User: The target is a putative ModE-family transcriptional regulator from Archaeoglobales: MSIIELKFRIWIEKDGEFLMGKGGAEILKAIKKHGSISKASKELEMSYRYVWGYIKKMEEKLGKRIVETKRGGEKGGESSLTELAEKLLEVYEEAEKAFERKIEELRDSIKF

The starting design is an 82-residue minibinder: MSEEVKEFLKKVGEKAEELINYLLETTDDDQDEILLEVFELIYDLFKANGYEELFLKPKTEPFFDEVDETLARLYKEHMARQ

Modelled complex:
Amino acid sequence: MSIIELKFRIWIEKDGEFLMGKGGAEILKAIKKHGSISKASKELEMSYRYVWGYIKKMEEKLGKRIVETKRGGEKGGESSLTELAEKLLEVYEEAEKAFERKIEELRDSIKF
Amino acid sequence: MSEEVKEFLKKVGEKAEELINYLLETTDDDQDEILLEVFELIYDLFKANGYEELFLKPKTEPFFDEVDETLARLYKEHMARQ
């Protein structure tokens, strides 16, 4: 039997411009997990330049920080998500879960 | 790539190396902390000179590879002297 699947993509815009999609959500989640842009980029197999640039463009469009970095104490510097970044990630993940649930509900409707 | 862009990248690379050496000599920053500061400098210079759009273009990838390699080399040399 052939497999036909329903797929989805989600992205967030600001003022009609792209702000973040799945890749951005993965970046924010990895930064939150590791406390480091460098470690996040390595886990995601993305270049440091790409991850750094993604965050920078989001901040420019928002006019606000989404990642903050404290200069090092005993353990070196640490990067963390701002409250705004946490909200963006939460909204994205909640939307993603809702679409995943709906796709599962519709699975039998697309069987041929 | 135009000669103007090549000359710009050369100058930015020189400034990035100067910053790397300064941070290695005056702080206890690790390699990741230094890289973060270097990228802020590079981005600010790209933007100030009208080259913001080039920051993520494939044609500047060799430049960023060189920055990464330079930082890695200088950091390793610095740590060997400690």

Where do they meet?

Advisor: Mainly along binder helix 2, which lies across the target's aromatic Y48 and W52 and reaches its charged K56 and E60. Binder helices 3 and 4 gather around target R49, while the start of helix 2 and the preceding loop meet target S38 and a glycine-rich loop carrying R71. All structures and binding effects here are computed estimates, untested by experiment.

User: Does D29->R leave binding unchanged?

Advisor: No, predicted binding goes down. Binder D29, in the loop before helix 2, forms a salt bridge with target R71. With arginine there, the binder cannot be placed reliably, possibly because the positive charges repel. D29 stays.

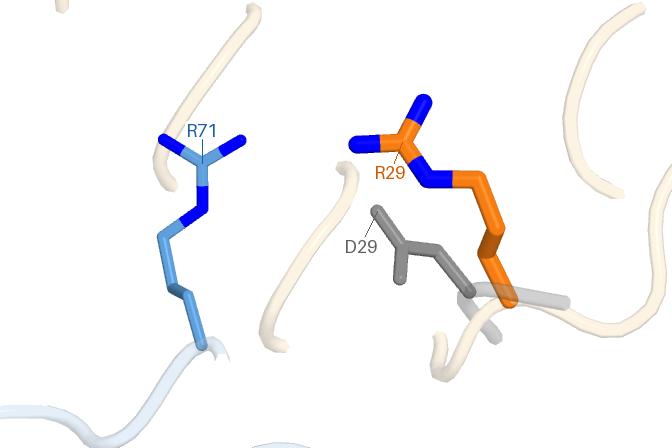
D29->R beside target R71, with the old side chain gray, the new one orange and target residues blue. Here and below, any dashes link polar atoms that lie close in one sampled model; the description keeps to bonds found in a majority of the models.

User: Does E40->I improve or worsen binding?

Advisor: It worsens it in the prediction. Binder E40, in helix 2, rests against target W52 and pairs with target K56. Isoleucine cannot supply that charge pairing, a plausible cause, though the mutant's placement is too uncertain to show its contacts.

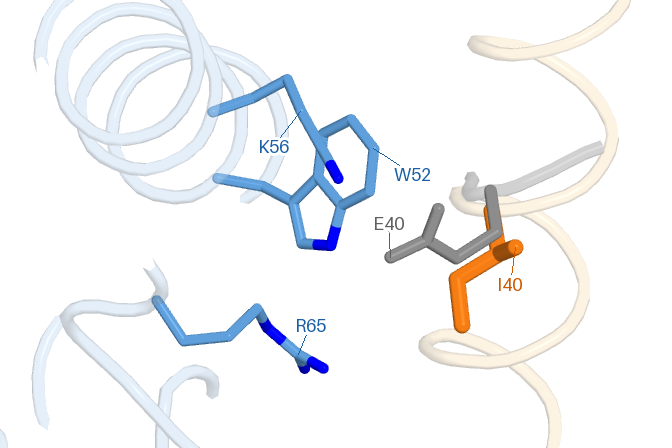
E40->I with target W52, K56 and R65.

User: Is the Y43->Q version a better binder than the starting design?

Advisor: No, it is predicted to be far poorer. Binder Y43, in helix 2, lies against target W52, K56 and E60 and hydrogen-bonds to that glutamate. The mutant has no dependable modeled position; glutamine probably cannot replace the ring's broad surface.

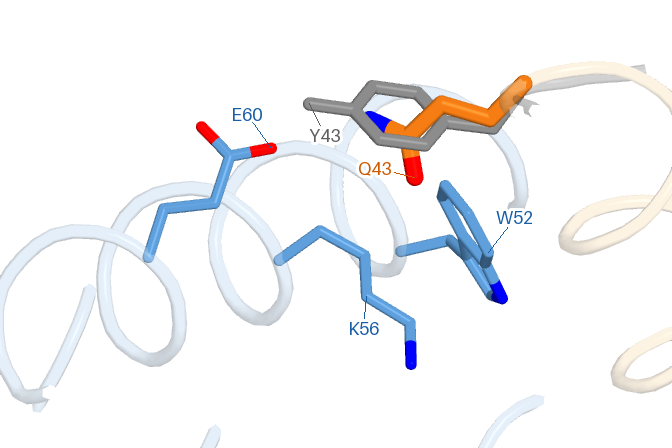
Y43->Q with target W52, K56 and E60.

User: Will E61->D let the binder engage the target more strongly?

Advisor: No, about as strongly, by prediction. Binder E61, in helix 4, only grazes target R49, whereas aspartate forms a salt bridge with it. That arginine also gains a hydrogen bond to the binder's L56 backbone and loses one to binder T60. The changes may cancel, and E61 stays.

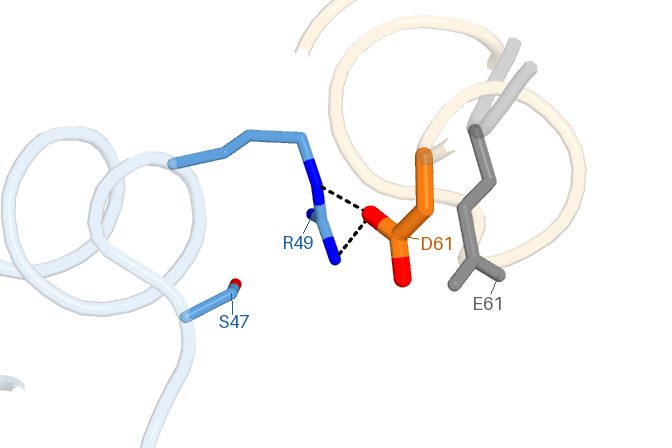
E61->D with target S47 and R49.

User: What's L56->M likely to do to binding?

Advisor: It is predicted to enhance it. In binder helix 3, leucine leans on target R49, while methionine lies against target Y50. Its longer, flexible side chain may reach the ring more easily, and sulfur often sits well beside aromatics. L56->M is carried forward.

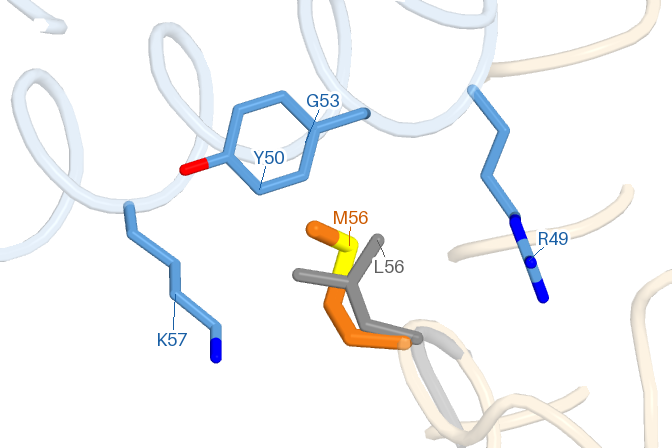
L56->M with target R49, Y50, G53 and K57.

User: Does adding D32->N leave binding unchanged?

Advisor: No, computed binding goes down. In the best design so far, D32 of helix 2 hydrogen-bonds to target S36; asparagine merely brushes target S38. The side chains are similar in size, which suggests that the charged carboxylate is the better partner for these hydroxyls.

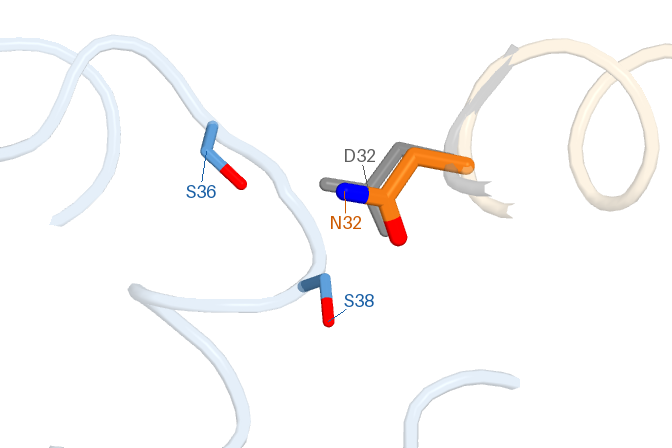
D32->N with target S36 and S38.

User: Can you tell me whether E52->Y improves or worsens binding?

Advisor: It worsens predicted binding greatly. Binder E52, in helix 3, sits near the like-charged target E60. Tyrosine removes that apparent conflict but hardly reaches target K57, and binder D32 loses its hydrogen bond to target S36. Glutamate may suit the nearby lysine better, though the contacts do not explain so large a drop.

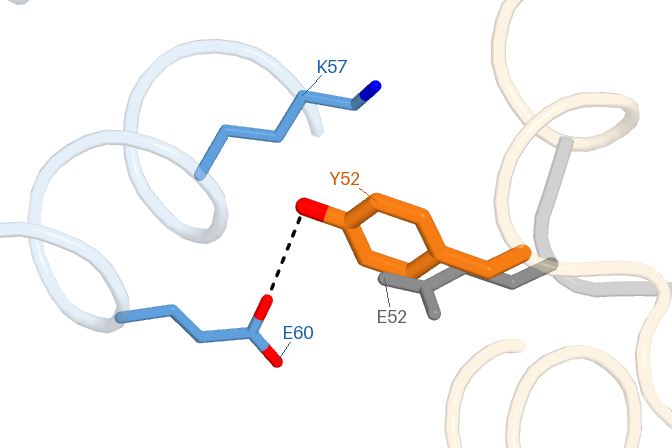
E52->Y with target K57 and E60.

User: Is the D29->L version a better binder than the best design so far?

Advisor: Yes, it is predicted to be better. The binder loop trades its salt bridge with target R71 for nonpolar contact with the same residue. Arginine offers a hydrocarbon stretch as well as a charge, which could explain why leucine suits this position while another arginine does not. D29->L is kept alongside L56->M.

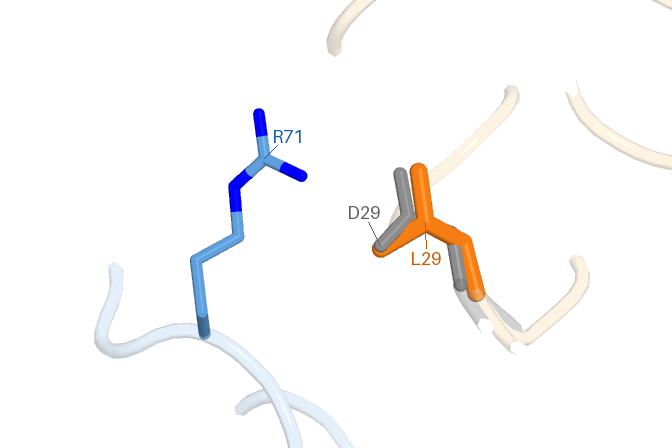
D29->L with target R71.

User: Will F64->Y let the binder engage the target more strongly?

Advisor: No, less strongly in the prediction. Either ring, on binder helix 4, rests against target R49. Binder D30 gains contact with target G76, but binder T60 loses its hydrogen bond to target R49, so the added hydroxyl may disturb the arrangement around that arginine.

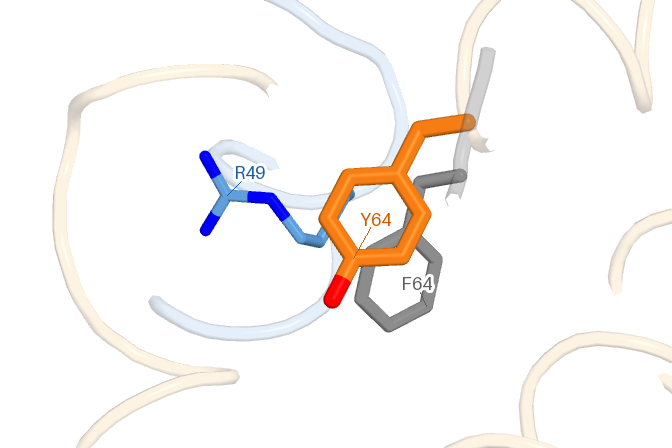
F64->Y with target R49.

User: What's L35->F likely to do to binding?

Advisor: It is expected to diminish it sharply. This position in binder helix 2 still meets target Y48, but the binder shifts. Binder L29 leaves target R71, and binder D32 and E33 lose hydrogen bonds to target S36 and G72. New contacts, including a salt bridge from binder D32 to target K42, apparently fail to compensate. The ring may be too bulky here.

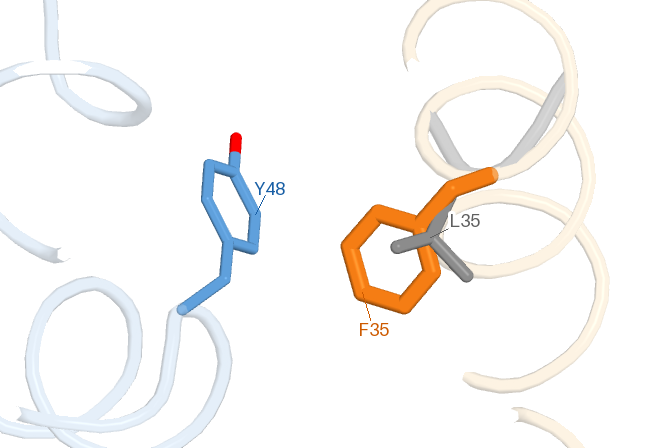
L35->F with target Y48, the old binder superimposed on the new pose.

User: Does F39->I leave binding unchanged?

Advisor: Yes, predicted binding is essentially unchanged. Binder F39, in helix 2, touches target Y48, R49 and W52, and isoleucine keeps the aromatic partners. Some contacts elsewhere lapse, including the salt bridge from binder E40 to target K56, without evident cost. A smaller hydrophobic residue seems sufficient, but F39 stays.

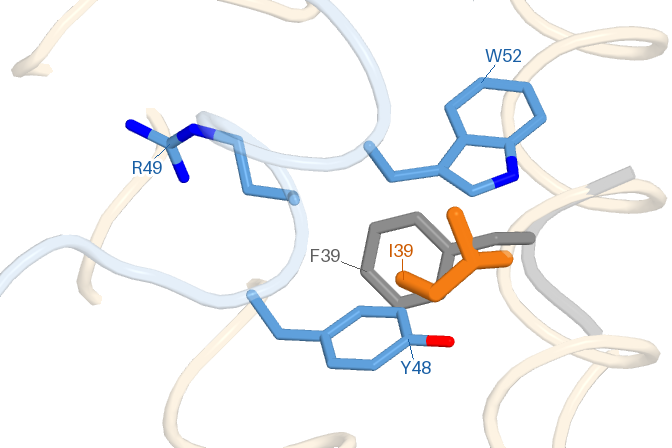
F39->I with target Y48, R49 and W52.

User: Does D68->I improve or worsen binding?

Advisor: It improves it, according to the prediction. Binder D68, in helix 4, has no consistent partner, whereas isoleucine settles against target Y48, plausibly extending the hydrophobic interface. Nearby hydrogen bonds rearrange: target R49 takes the binder's M56 backbone in place of binder K57 and T60, and binder E61 bonds to target S47. D68->I is carried forward too.

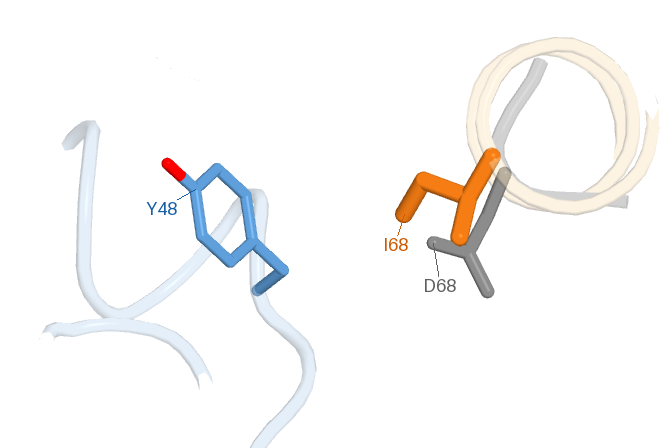
D68->I with target Y48.

User: Is the F55->L version a better binder than the best design so far?

Advisor: No, it is modeled as a much poorer binder. Binder F55, in helix 3, presses its ring against target R49 and W52. Leucine keeps only the backbone hydrogen bond to that arginine, and binder E40 also loses touch with target W52. Despite new contacts elsewhere, the ring appears important for filling this space.

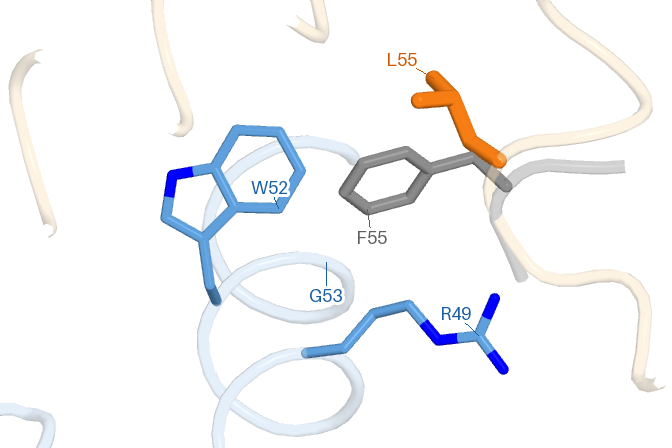
F55->L with target R49, W52 and G53.

User: Will F39->M let the binder engage the target more strongly?

Advisor: No, it is expected to bind about as strongly. Methionine reaches target Y48, R49 and W52 as phenylalanine does, although binder D32 loses its hydrogen bond to target S36. As in the isoleucine trial, hydrophobicity seems to matter more than aromaticity. F39 is retained.

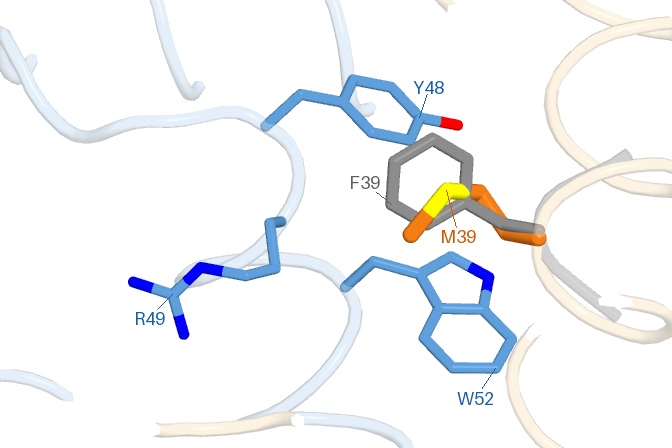
F39->M with target Y48, R49 and W52.

User: What's F39->E likely to do to binding?

Advisor: It is predicted to diminish it severely. Where phenylalanine nestles among target Y48, R49 and W52, glutamate yields no trustworthy arrangement of the complex. Burying a charge between aromatic rings probably costs more than the neighboring arginine could repay.

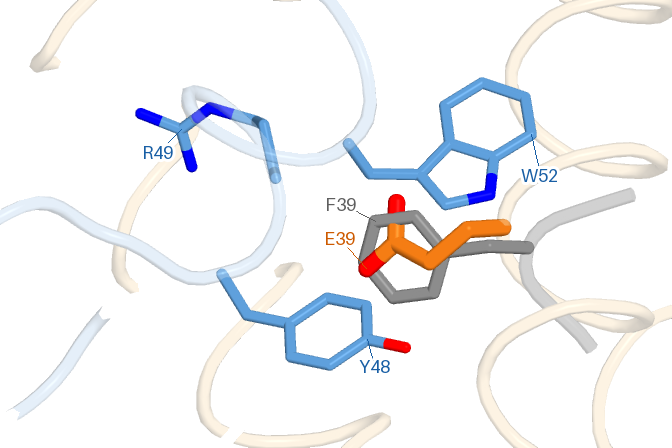
F39->E with target Y48, R49 and W52.

User: With binder I68 now in place, does L35->F leave binding unchanged?

Advisor: No, modeled binding goes down. Phenylalanine contacts target Y48 as leucine does, but binder E61 loses its hydrogen bond to target S47 and its close fit against target R49. Both trials of this mutation suggest that the larger ring is accommodated at the expense of other contacts.

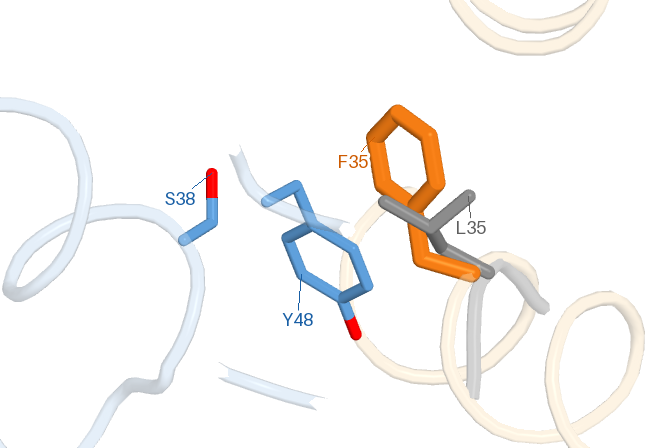
L35->F with target S38 and Y48.

User: Can you tell me whether D28->V improves or worsens binding?

Advisor: Neither; the prediction looks neutral. Binder loop residue D28 forms a salt bridge with target R71, while valine finds no lasting partner, and binder D32 loses its bond to target S38. Binder E37 pairs with the arginine instead, which may offset the losses. D28 stays.

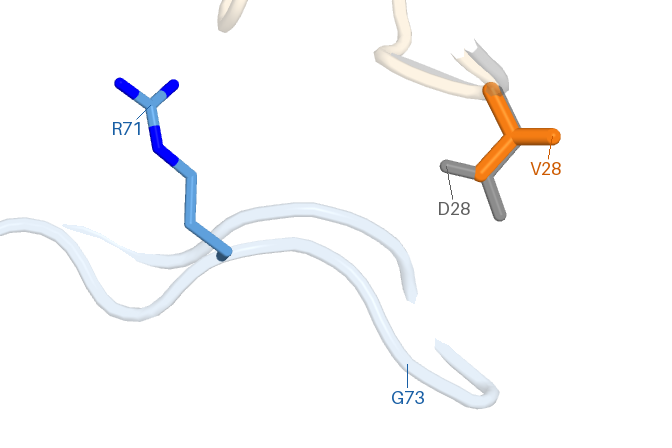
D28->V with target R71 and G73.

User: Is the D28->E version a better binder than the best design so far?

Advisor: No, they are predicted to be on par. Glutamate keeps the charge but loses the salt bridge to target R71, and no other contact replaces it. That suggests the bridge contributes little, as is common for ion pairs exposed to water.

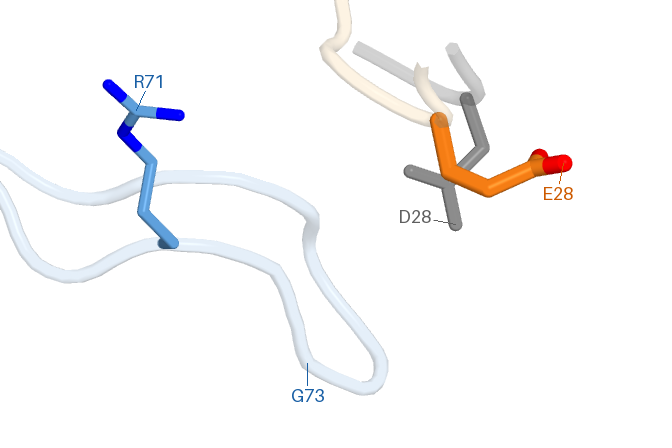
D28->E with target R71 and G73.

User: Will Y43->K let the binder engage the target more strongly?

Advisor: No, far less strongly, by prediction. Lysine still touches target W52 and forms a salt bridge with target E60, but lacks tyrosine's contact with target K56. Salt bridges from binder K47 to target E60 and from binder E52 to target K57 also disappear. As with glutamine, a flexible polar chain seems a poor substitute for the ring.

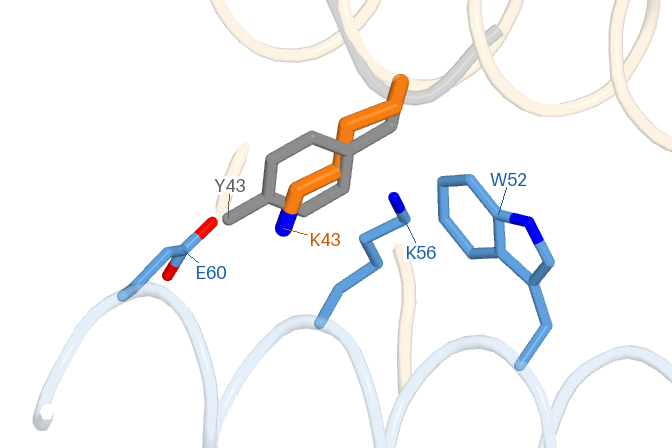
Y43->K with target W52, K56 and E60.

User: Which design comes out best overall?

Advisor: The one carrying D29->L, L56->M and D68->I. It is predicted to bind far better than the start, with a confidently modeled interface. Its sequence is: MSEEVKEFLKKVGEKAEELINYLLETTDLDQDEILLEVFELIYDLFKANGYEELFMKPKTEPFFDEVIETLARLYKEHMARQ

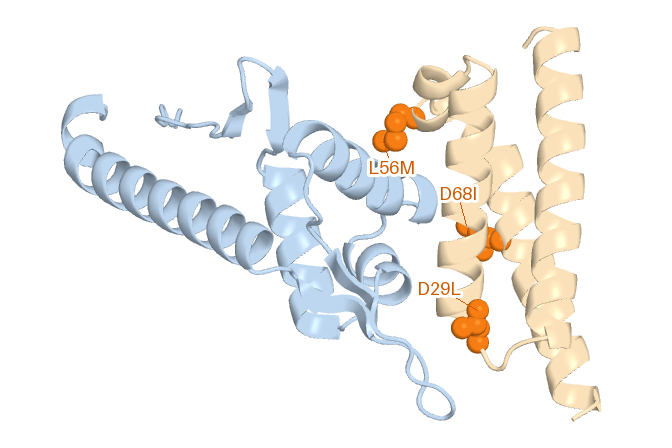
The whole final complex, with the target pale blue, the binder pale orange and side chains that differ from the start as orange spheres.

User: What does this target want from a binder?

Advisor: The predictions favor hydrophobic cover over target Y48, R49, Y50 and W52. On the binder, that means aromatic rings at Y43 and F55, leucine rather than phenylalanine at 35, methionine at 56 and isoleucine at 68. Binder position 39 accepts phenylalanine, isoleucine or methionine, while 64 prefers phenylalanine to tyrosine.

Around that core, they favor acidic binder residues: D32 toward target S36 and S38, E40 toward target K56, and E52 toward target K57. Beside target R71, leucine does best of the residues tried at binder position 29, while positions 28 and 61 tolerate the mutations examined.

They argue against arginine at binder position 29, a negative charge at 39, extra bulk at 35 and losing the ring at 43 or 55. A new salt bridge alone is no promise of better predicted binding; each mutation that is kept places a nonpolar side chain against a target tyrosine or arginine.